# Fitting a nanobody to a greasy patch among charges

Hydrophobic side chains offer a binder something to bury, but nearby charges are costly to pull out of water without a partner. That was the problem on a putative Se/S carrier protein-like domain-containing protein from Sporomusaceae, where a mostly helical site mixed alanine, isoleucine and leucine with lysine, aspartate and glutamine.

The target sequence, possibly one domain of the protein: MTAGVKSSGTEHYDWLISFASVHQAIKAEKILVQAGIKVTAMPTPREIDISCGQCLLIAAGDEAAAFKLFAAGQVRWAKLYRRTLAQGPGGPVKIYERVSENTQL

The starting nanobody: DVQLVESGGGLVQAGGSLRLSCAASGFTMKTPLEYWGRQAPGKGREWVSGIITPLGITAYASSVKGRFTISRDNAKNTLYLQMNNLKPEDTALYYCARLVYDGGWYDYWGQGTQVTVSS

Predicted structure:
């Protein structure tokens, strides 16, 4: 029996995922919830893109499983952003770094 | 101990059929995804087909869609791959795998069963 990899403690970032359509975001959310992955639906932040009305937020460490599930469910995700809290001139701000884009859209 | 054991491979002529089985034992944790992959000689692993449980959503690589069918027997804890209209390019070691959560995310893979399709 494989020794379990303990879930890491608090991560300093999470993942924001955009989708080809609202229907794809809803499908993705259903799949993730059924798998036991904590997911938060939220409007696309103005800082990055206004082309998708709904994005999903998942914790660091869940991305590999999430994207395997998306492939198996044929979910048309669009972009993956790392979301971090950084220090800005007026205090903490959220920074979005696009780390991947689905080239099969 | 968790274990995945594939069976049902063999030598078959092009156009023929085979049914692969993957018997699972020892899995007590949540298993949202079960899938088949394959590895042809000198090539990397290729995802073939998967089933998301309990939703029952299935998906197929474009190269096998319409010819292969994934299914599951819950009572026997066994995953199947029905392969029809086999082609020489389907020749590979076929393995089943599970994505599980047990204090973290893990993939478990069987040893595989050889499928050889002669022209």
């Amino acid at each position: 029996m494989t020794a379990g990899v303990k879930s890491s403690g608090t991560e300093h970032y999470d993942w924001l995922i955009s989708f080809a359509s609202v229907h794809q975001a809803i499908k993705a959310e259903k799949i993730l919830v059924q798998a036991g992955i904590k997911v938060t639906a939220m409007p696309t932040p103005r800082e990055i893109d206004i082309s998708c009305g709904q994005c999903l937020l998942i914790a660091a460490g869940d991305e590999a499983a999430a994207f395997k599930l998306f492939a198996a469910g044929q979910v048309r995700w669009a972009k993956l952003y790392r979301r971090t809290l950084a220090q800005g001139p007026g205090g903490p701000v959220k920074i979005y770094e696009r780390v991947s884009e689905n080239t099969q859209l | 101990d968790v274990q995945l054991v594939e069976s049902g491979g063999g030598l078959v002529q092009a156009g023929g059929s085979l049914r692969l089985s993957c018997a699972a034992s020892g899995f007590t944790m949540k298993t949202p995804l079960e899938y088949w992959g394959r590895q042809a000689p000198g090539k990397g692993r290729e995802w073939v087909s998967g089933i998301i449980t309990p939703l029952g959503i299935t998906a197929y690589a474009s190269s096998v869609k319409g010819r292969f069918t994934i299914s599951r027997d819950n009572a026997k804890n066994t995953l199947y791959l029905q392969m029809n209209n086999l082609k020489p390019e389907d020749t590979a070691l076929y393995y089943c795998a599970r994505l599980v959560y047990d204090g973290g995310w893990y993939d478990y893979w069987g040893q595989g069963t050889q499928v050889t399709v002669s022209s």

All structures and binding effects here were computed, and none was tested experimentally. Numbering runs sequentially along each chain rather than following an antibody scheme, and every mutation belongs to the nanobody.

## The CDR3 loop

The first trial, Leu99Gln, changed a residue that rested against target Ala65 and Lys68. With this mutation, predicted binding was diminished. The variant had no reliable bound structure, but a polar amide may have been a poor substitute for leucine's shape and greasiness.

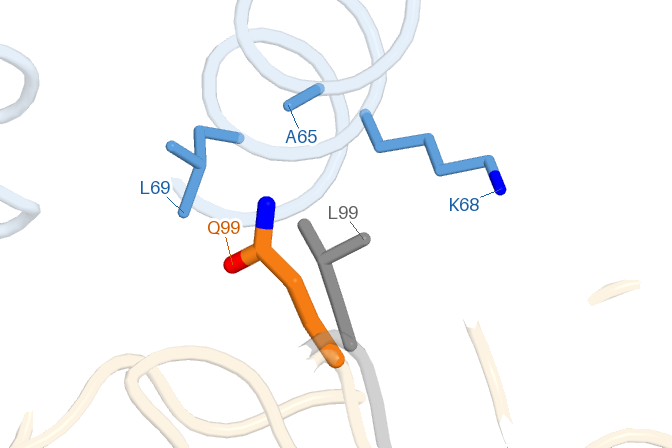
Leu99Gln, overlaid on the earlier pose, with the old side chain gray, the new one orange, and target Ala65, Lys68 and Leu69 blue. Throughout, dashed lines are the polar contacts of just the one model drawn; the text follows the consensus of the predictions, so the two can differ.

In Gly104Arg/Trp105Leu, the glycine had no lasting target contact, whereas the tryptophan lay against target Ile37 and Ala65 and hydrogen-bonded to Asp62. The variant was predicted to bind less avidly than the running best, still the starting design. Its placement was uncertain, and neither mutation could be blamed alone.

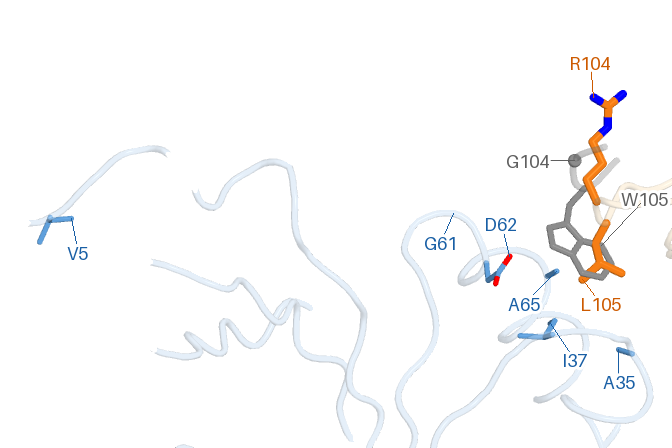
Gly104Arg/Trp105Leu beside target Ile37, Asp62 and Ala65.

Gly103Val altered another glycine with no regular partner. The prediction classed it as affinity-neutral. Valine found no partner either, suggesting that this position contributed little.

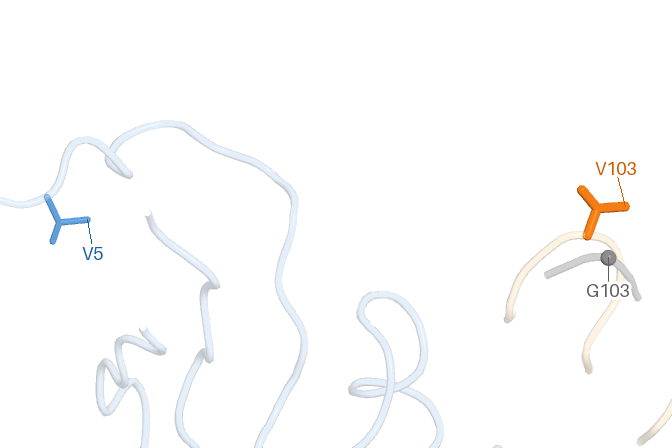
Gly103Val near target Val5.

Trp105Arg replaced only the ring that met target Ile37, Ala65 and Asp62. Modelled binding appeared weaker, and no dependable complex emerged. Arginine can pair with aspartate, but it probably could not replace the broad nonpolar face of the indole.

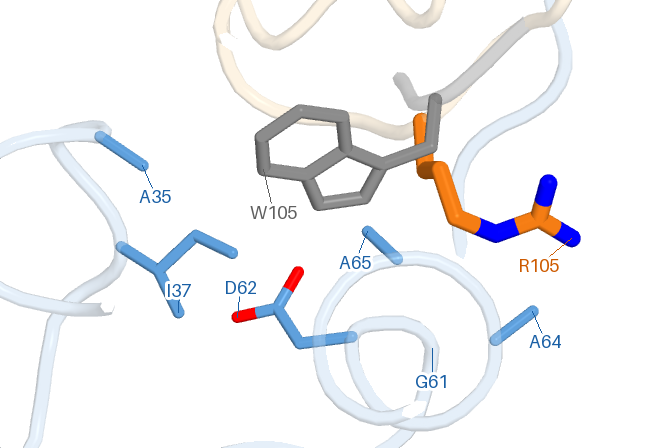
Trp105Arg with target Ile37, Asp62 and Ala65.

## CDR2 and position 105

Pro54Arg changed a CDR2 residue that only grazed target Gln34. The variant was expected to bind more avidly and became the running best. Arginine settled against Gln34, although freeing the loop from proline's rigid ring may have mattered more than that contact.

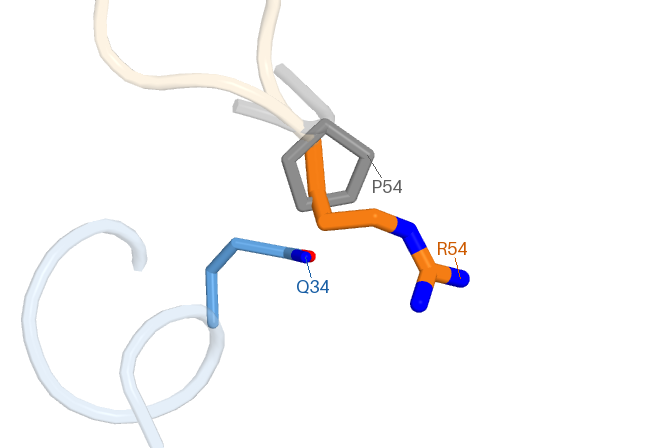
Pro54Arg beside target Gln34.

Trp105Asp returned to the tryptophan that covered target Ile37 and Ala65 and bonded to Asp62. The computed effect was strongly affinity-reducing. The variant could not be placed with confidence; a short carboxylate would plausibly lose the packing and also repel target Asp62.

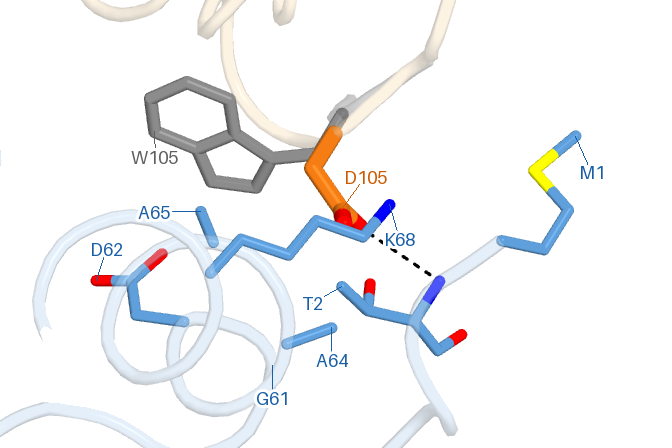
Trp105Asp with target Asp62, Ala65 and Lys68.

Arg54Gln swapped the arginine lying against target Gln34 for a neutral amide. Predicted binding appeared unaffected, and arginine stayed. Glutamine merely brushed Gln34, so neither the charge nor the closer contact seemed essential.

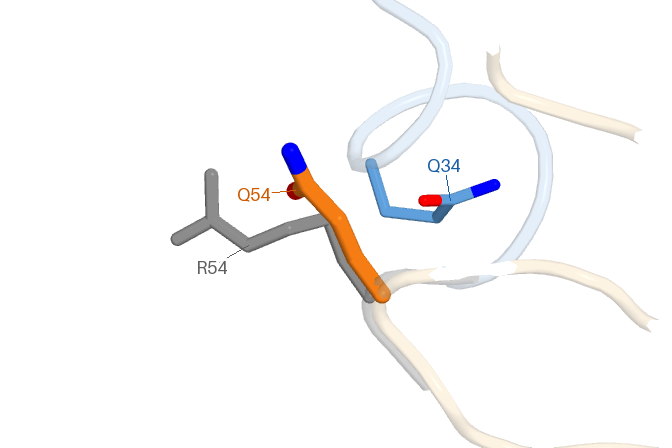
Arg54Gln beside target Gln34.

Thr58Val removed a hydroxyl from a residue in marginal contact with target Ala72. The variant was predicted to bind about as well as the running best and was not kept. Valine made no persistent contact, while nanobody Leu55 reached target Lys30. The hydroxyl was probably dispensable.

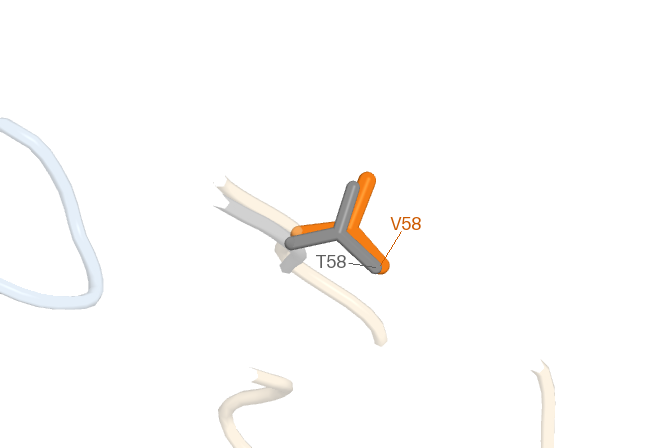
Thr58Val, with no target residue near enough to draw.

Ile57Lys put a charge where isoleucine had leaned on target Ile31. The prediction classed it as sharply affinity-reducing. No trustworthy binding geometry resulted, but pressing an ammonium group against a hydrophobic partner would likely cost water contacts and return little.

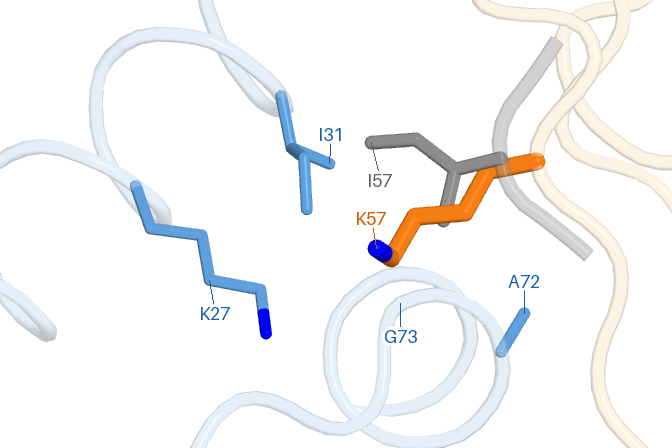
Ile57Lys with target Lys27, Ile31, Ala72 and Gly73.

## Around target Gln34 and Gly36

Lys30Ile/Tyr101Arg changed CDR1 and CDR3 together. The nanobody's lysine had skimmed target Gln34, Ala35 and Gly36, and its tyrosine had no stable contact. With both mutations, modelled binding appeared enhanced, and the pair was carried forward. Ile30 only grazed target Ala35, while Arg101 hydrogen-bonded to the backbone of target Gly36 and formed a salt bridge with Asp62. That charge pairing was a plausible explanation, though neither mutation was tested alone.

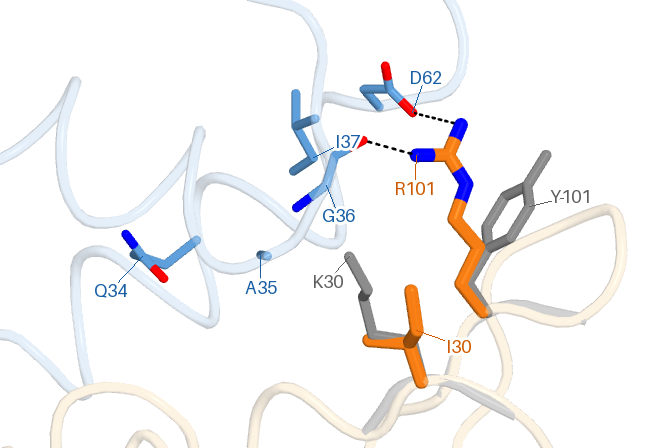
Lys30Ile/Tyr101Arg with target Gln34, Ala35, Gly36 and Asp62.

Leu55Asp replaced a CDR2 leucine nestled against target Ile31 and Gln34. The variant was expected to bind less avidly than the running best. Aspartate made only glancing contact with target Lys30 and Gln34, and nanobody Ile57 lost its hold on Ile31. The nearby lysine apparently could not compensate for the disrupted hydrophobic cluster.

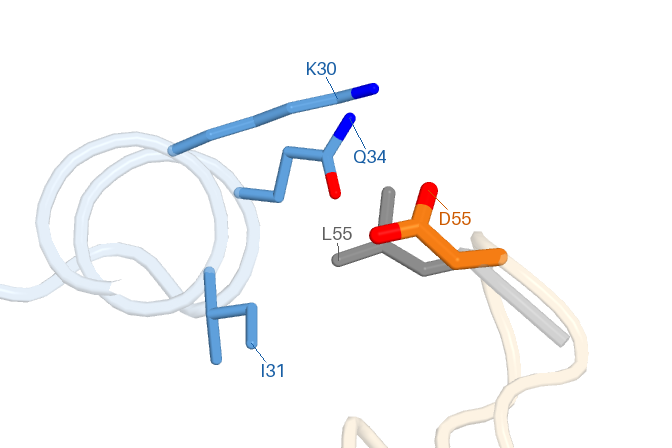
Leu55Asp with target Lys30, Ile31 and Gln34, the old binder overlaid on the new pose.

Arg54Gly removed the arginine, which in this running best hydrogen-bonded to the backbone of target Gln34. The computed effect was affinity-neutral, so arginine remained. Glycine scarcely reached Gln34, supporting the idea that the earlier gain came from removing proline.

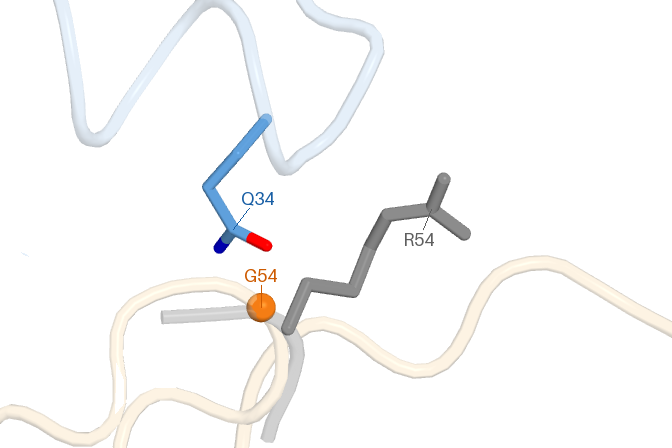
Arg54Gly beside target Gln34.

## Along the target helix from Asp62 to Gly73

Leu99Ile rearranged the side chain that met target Ala65 and Lys68. Predicted binding appeared diminished. Isoleucine kept Lys68 but lost Ala65, while the backbone of nanobody Pro32 gained a hydrogen bond to target Gln34. Because isoleucine is similarly greasy but branches closer to the backbone, shape probably mattered as well as hydrophobicity.

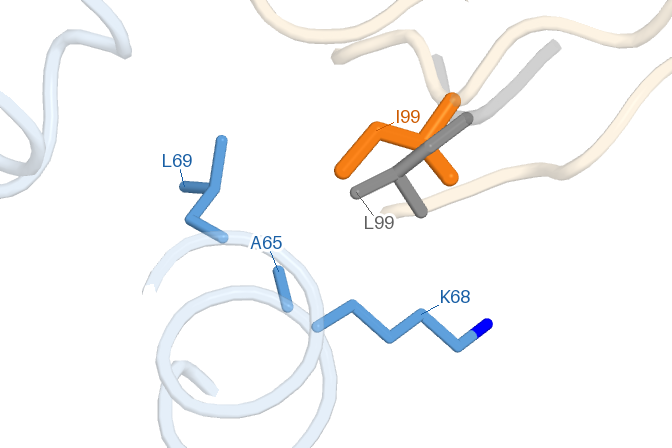
Leu99Ile with target Ala65, Lys68 and Leu69.

Ala59Tyr enlarged a CDR2 residue that sat against target Ala72 and Gln74. The variant was predicted to bind more avidly and became the running best. Tyrosine kept only the Ala72 contact, but other residues engaged: nanobody Trp47 met target Ala71, nanobody Leu99 met target Leu69, and the backbone of nanobody Thr58 hydrogen-bonded to target Gln74. The ring may have helped by adjusting how the whole binder sat.

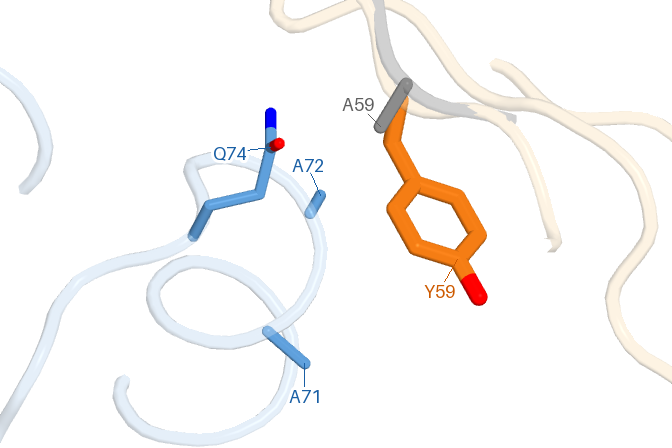
Ala59Tyr with target Ala71, Ala72 and Gln74.

Pro32Leu/Trp105Phe replaced a CDR1 proline touching target Ala35 and Leu69, along with the tryptophan at target Ile37, Ala65 and Asp62. The prediction classed the pair as affinity-reducing. Leucine retained only Ala35, and phenylalanine preserved the packing but lacked the indole NH that had bonded to Asp62.

Elsewhere, nanobody Tyr59 gained contact with target Gln74, but nanobody Arg54, Thr58 and Arg101 lost their respective links to target Gln34, Gln74 and Asp62. Leaving that aspartate without its partners may have been costly, though either mutation could have contributed.

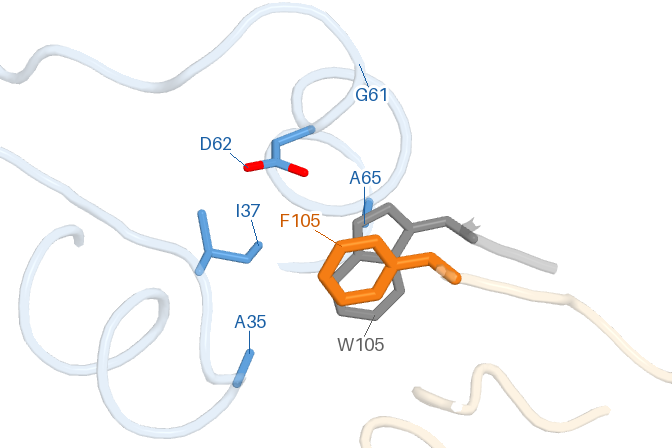
Trp105Phe with target Ile37, Asp62 and Ala65.

## The tip of CDR2

In Thr53Val/Arg54Gly, the threonine had lightly touched target Gln34 and the arginine had rested against it. Modelled binding appeared unchanged, and the pair was not kept. Both new residues just brushed Gln34, and nanobody Leu99 lost contact with target Leu69. These CDR2 side chains seemed to bear little of the load.

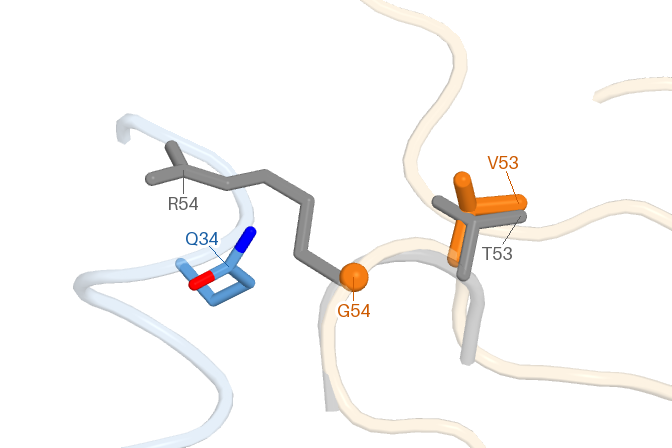
Thr53Val/Arg54Gly beside target Gln34.

Arg54Leu put a hydrocarbon in place of the arginine alongside target Gln34. The variant was expected to bind about as well as the running best, which stayed in place. Leucine lay against Gln34, and the backbones of nanobody Leu54 and Pro32 hydrogen-bonded to it. Those added bonds brought no clear predicted benefit, consistent with a tolerant position.

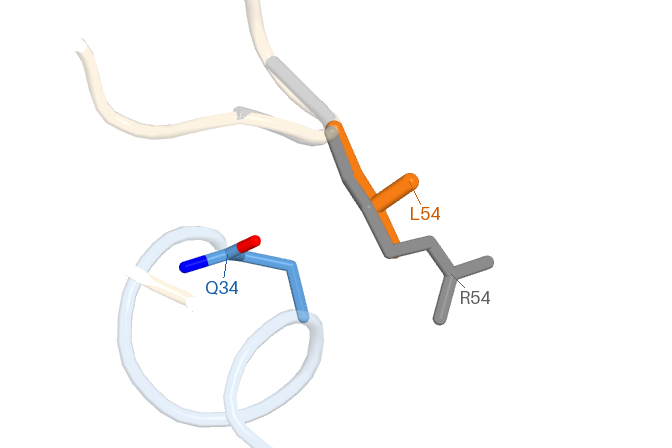
Arg54Leu beside target Gln34.

## The whole interface

The best design overall carried Lys30Ile/Pro54Arg/Ala59Tyr/Tyr101Arg. Its predicted binding was far better than that of the start, with moderate confidence in the modelled interface.

Its sequence: DVQLVESGGGLVQAGGSLRLSCAASGFTMITPLEYWGRQAPGKGREWVSGIITRLGITYYASSVKGRFTISRDNAKNTLYLQMNNLKPEDTALYYCARLVRDGGWYDYWGQGTQVTVSS

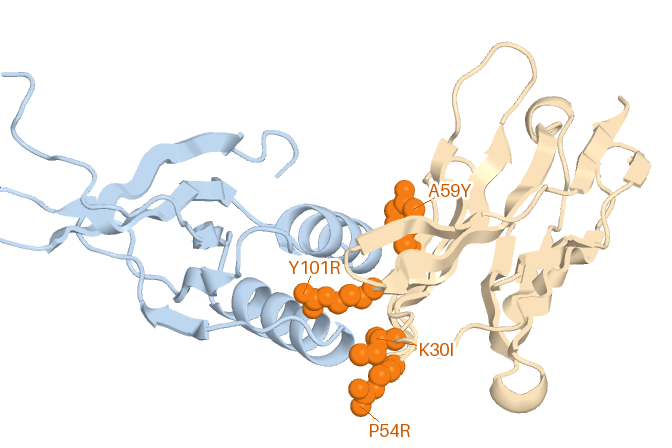
The final complex, with the target pale blue, the nanobody pale orange and side chains that differ from the start as orange spheres.

The predictions favored a hydrophobic core with partners for the target's charges. In CDR2, that meant nonpolar Leu55 and Ile57 against target Ile31, with tyrosine preferred to alanine at nanobody position 59. In CDR3, it meant leucine at 99 against target Ala65 and Leu69, and tryptophan at 105, able both to cover target Ile37 and Ala65 and to donate a hydrogen bond to Asp62. Nanobody Arg101 paired with the same aspartate and was favored together with Ile30.

Nanobody Leu33, Trp47 and Ile52 also gathered around target Ala72, and nanobody Asp107 paired with target Lys68, but those positions were never varied. Nanobody position 54 accepted every replacement for proline that was tried. The predictions argued against proline there, aspartate at 55, lysine at 57, glutamine or even isoleucine at 99, and a charge at 105, above all a negative one.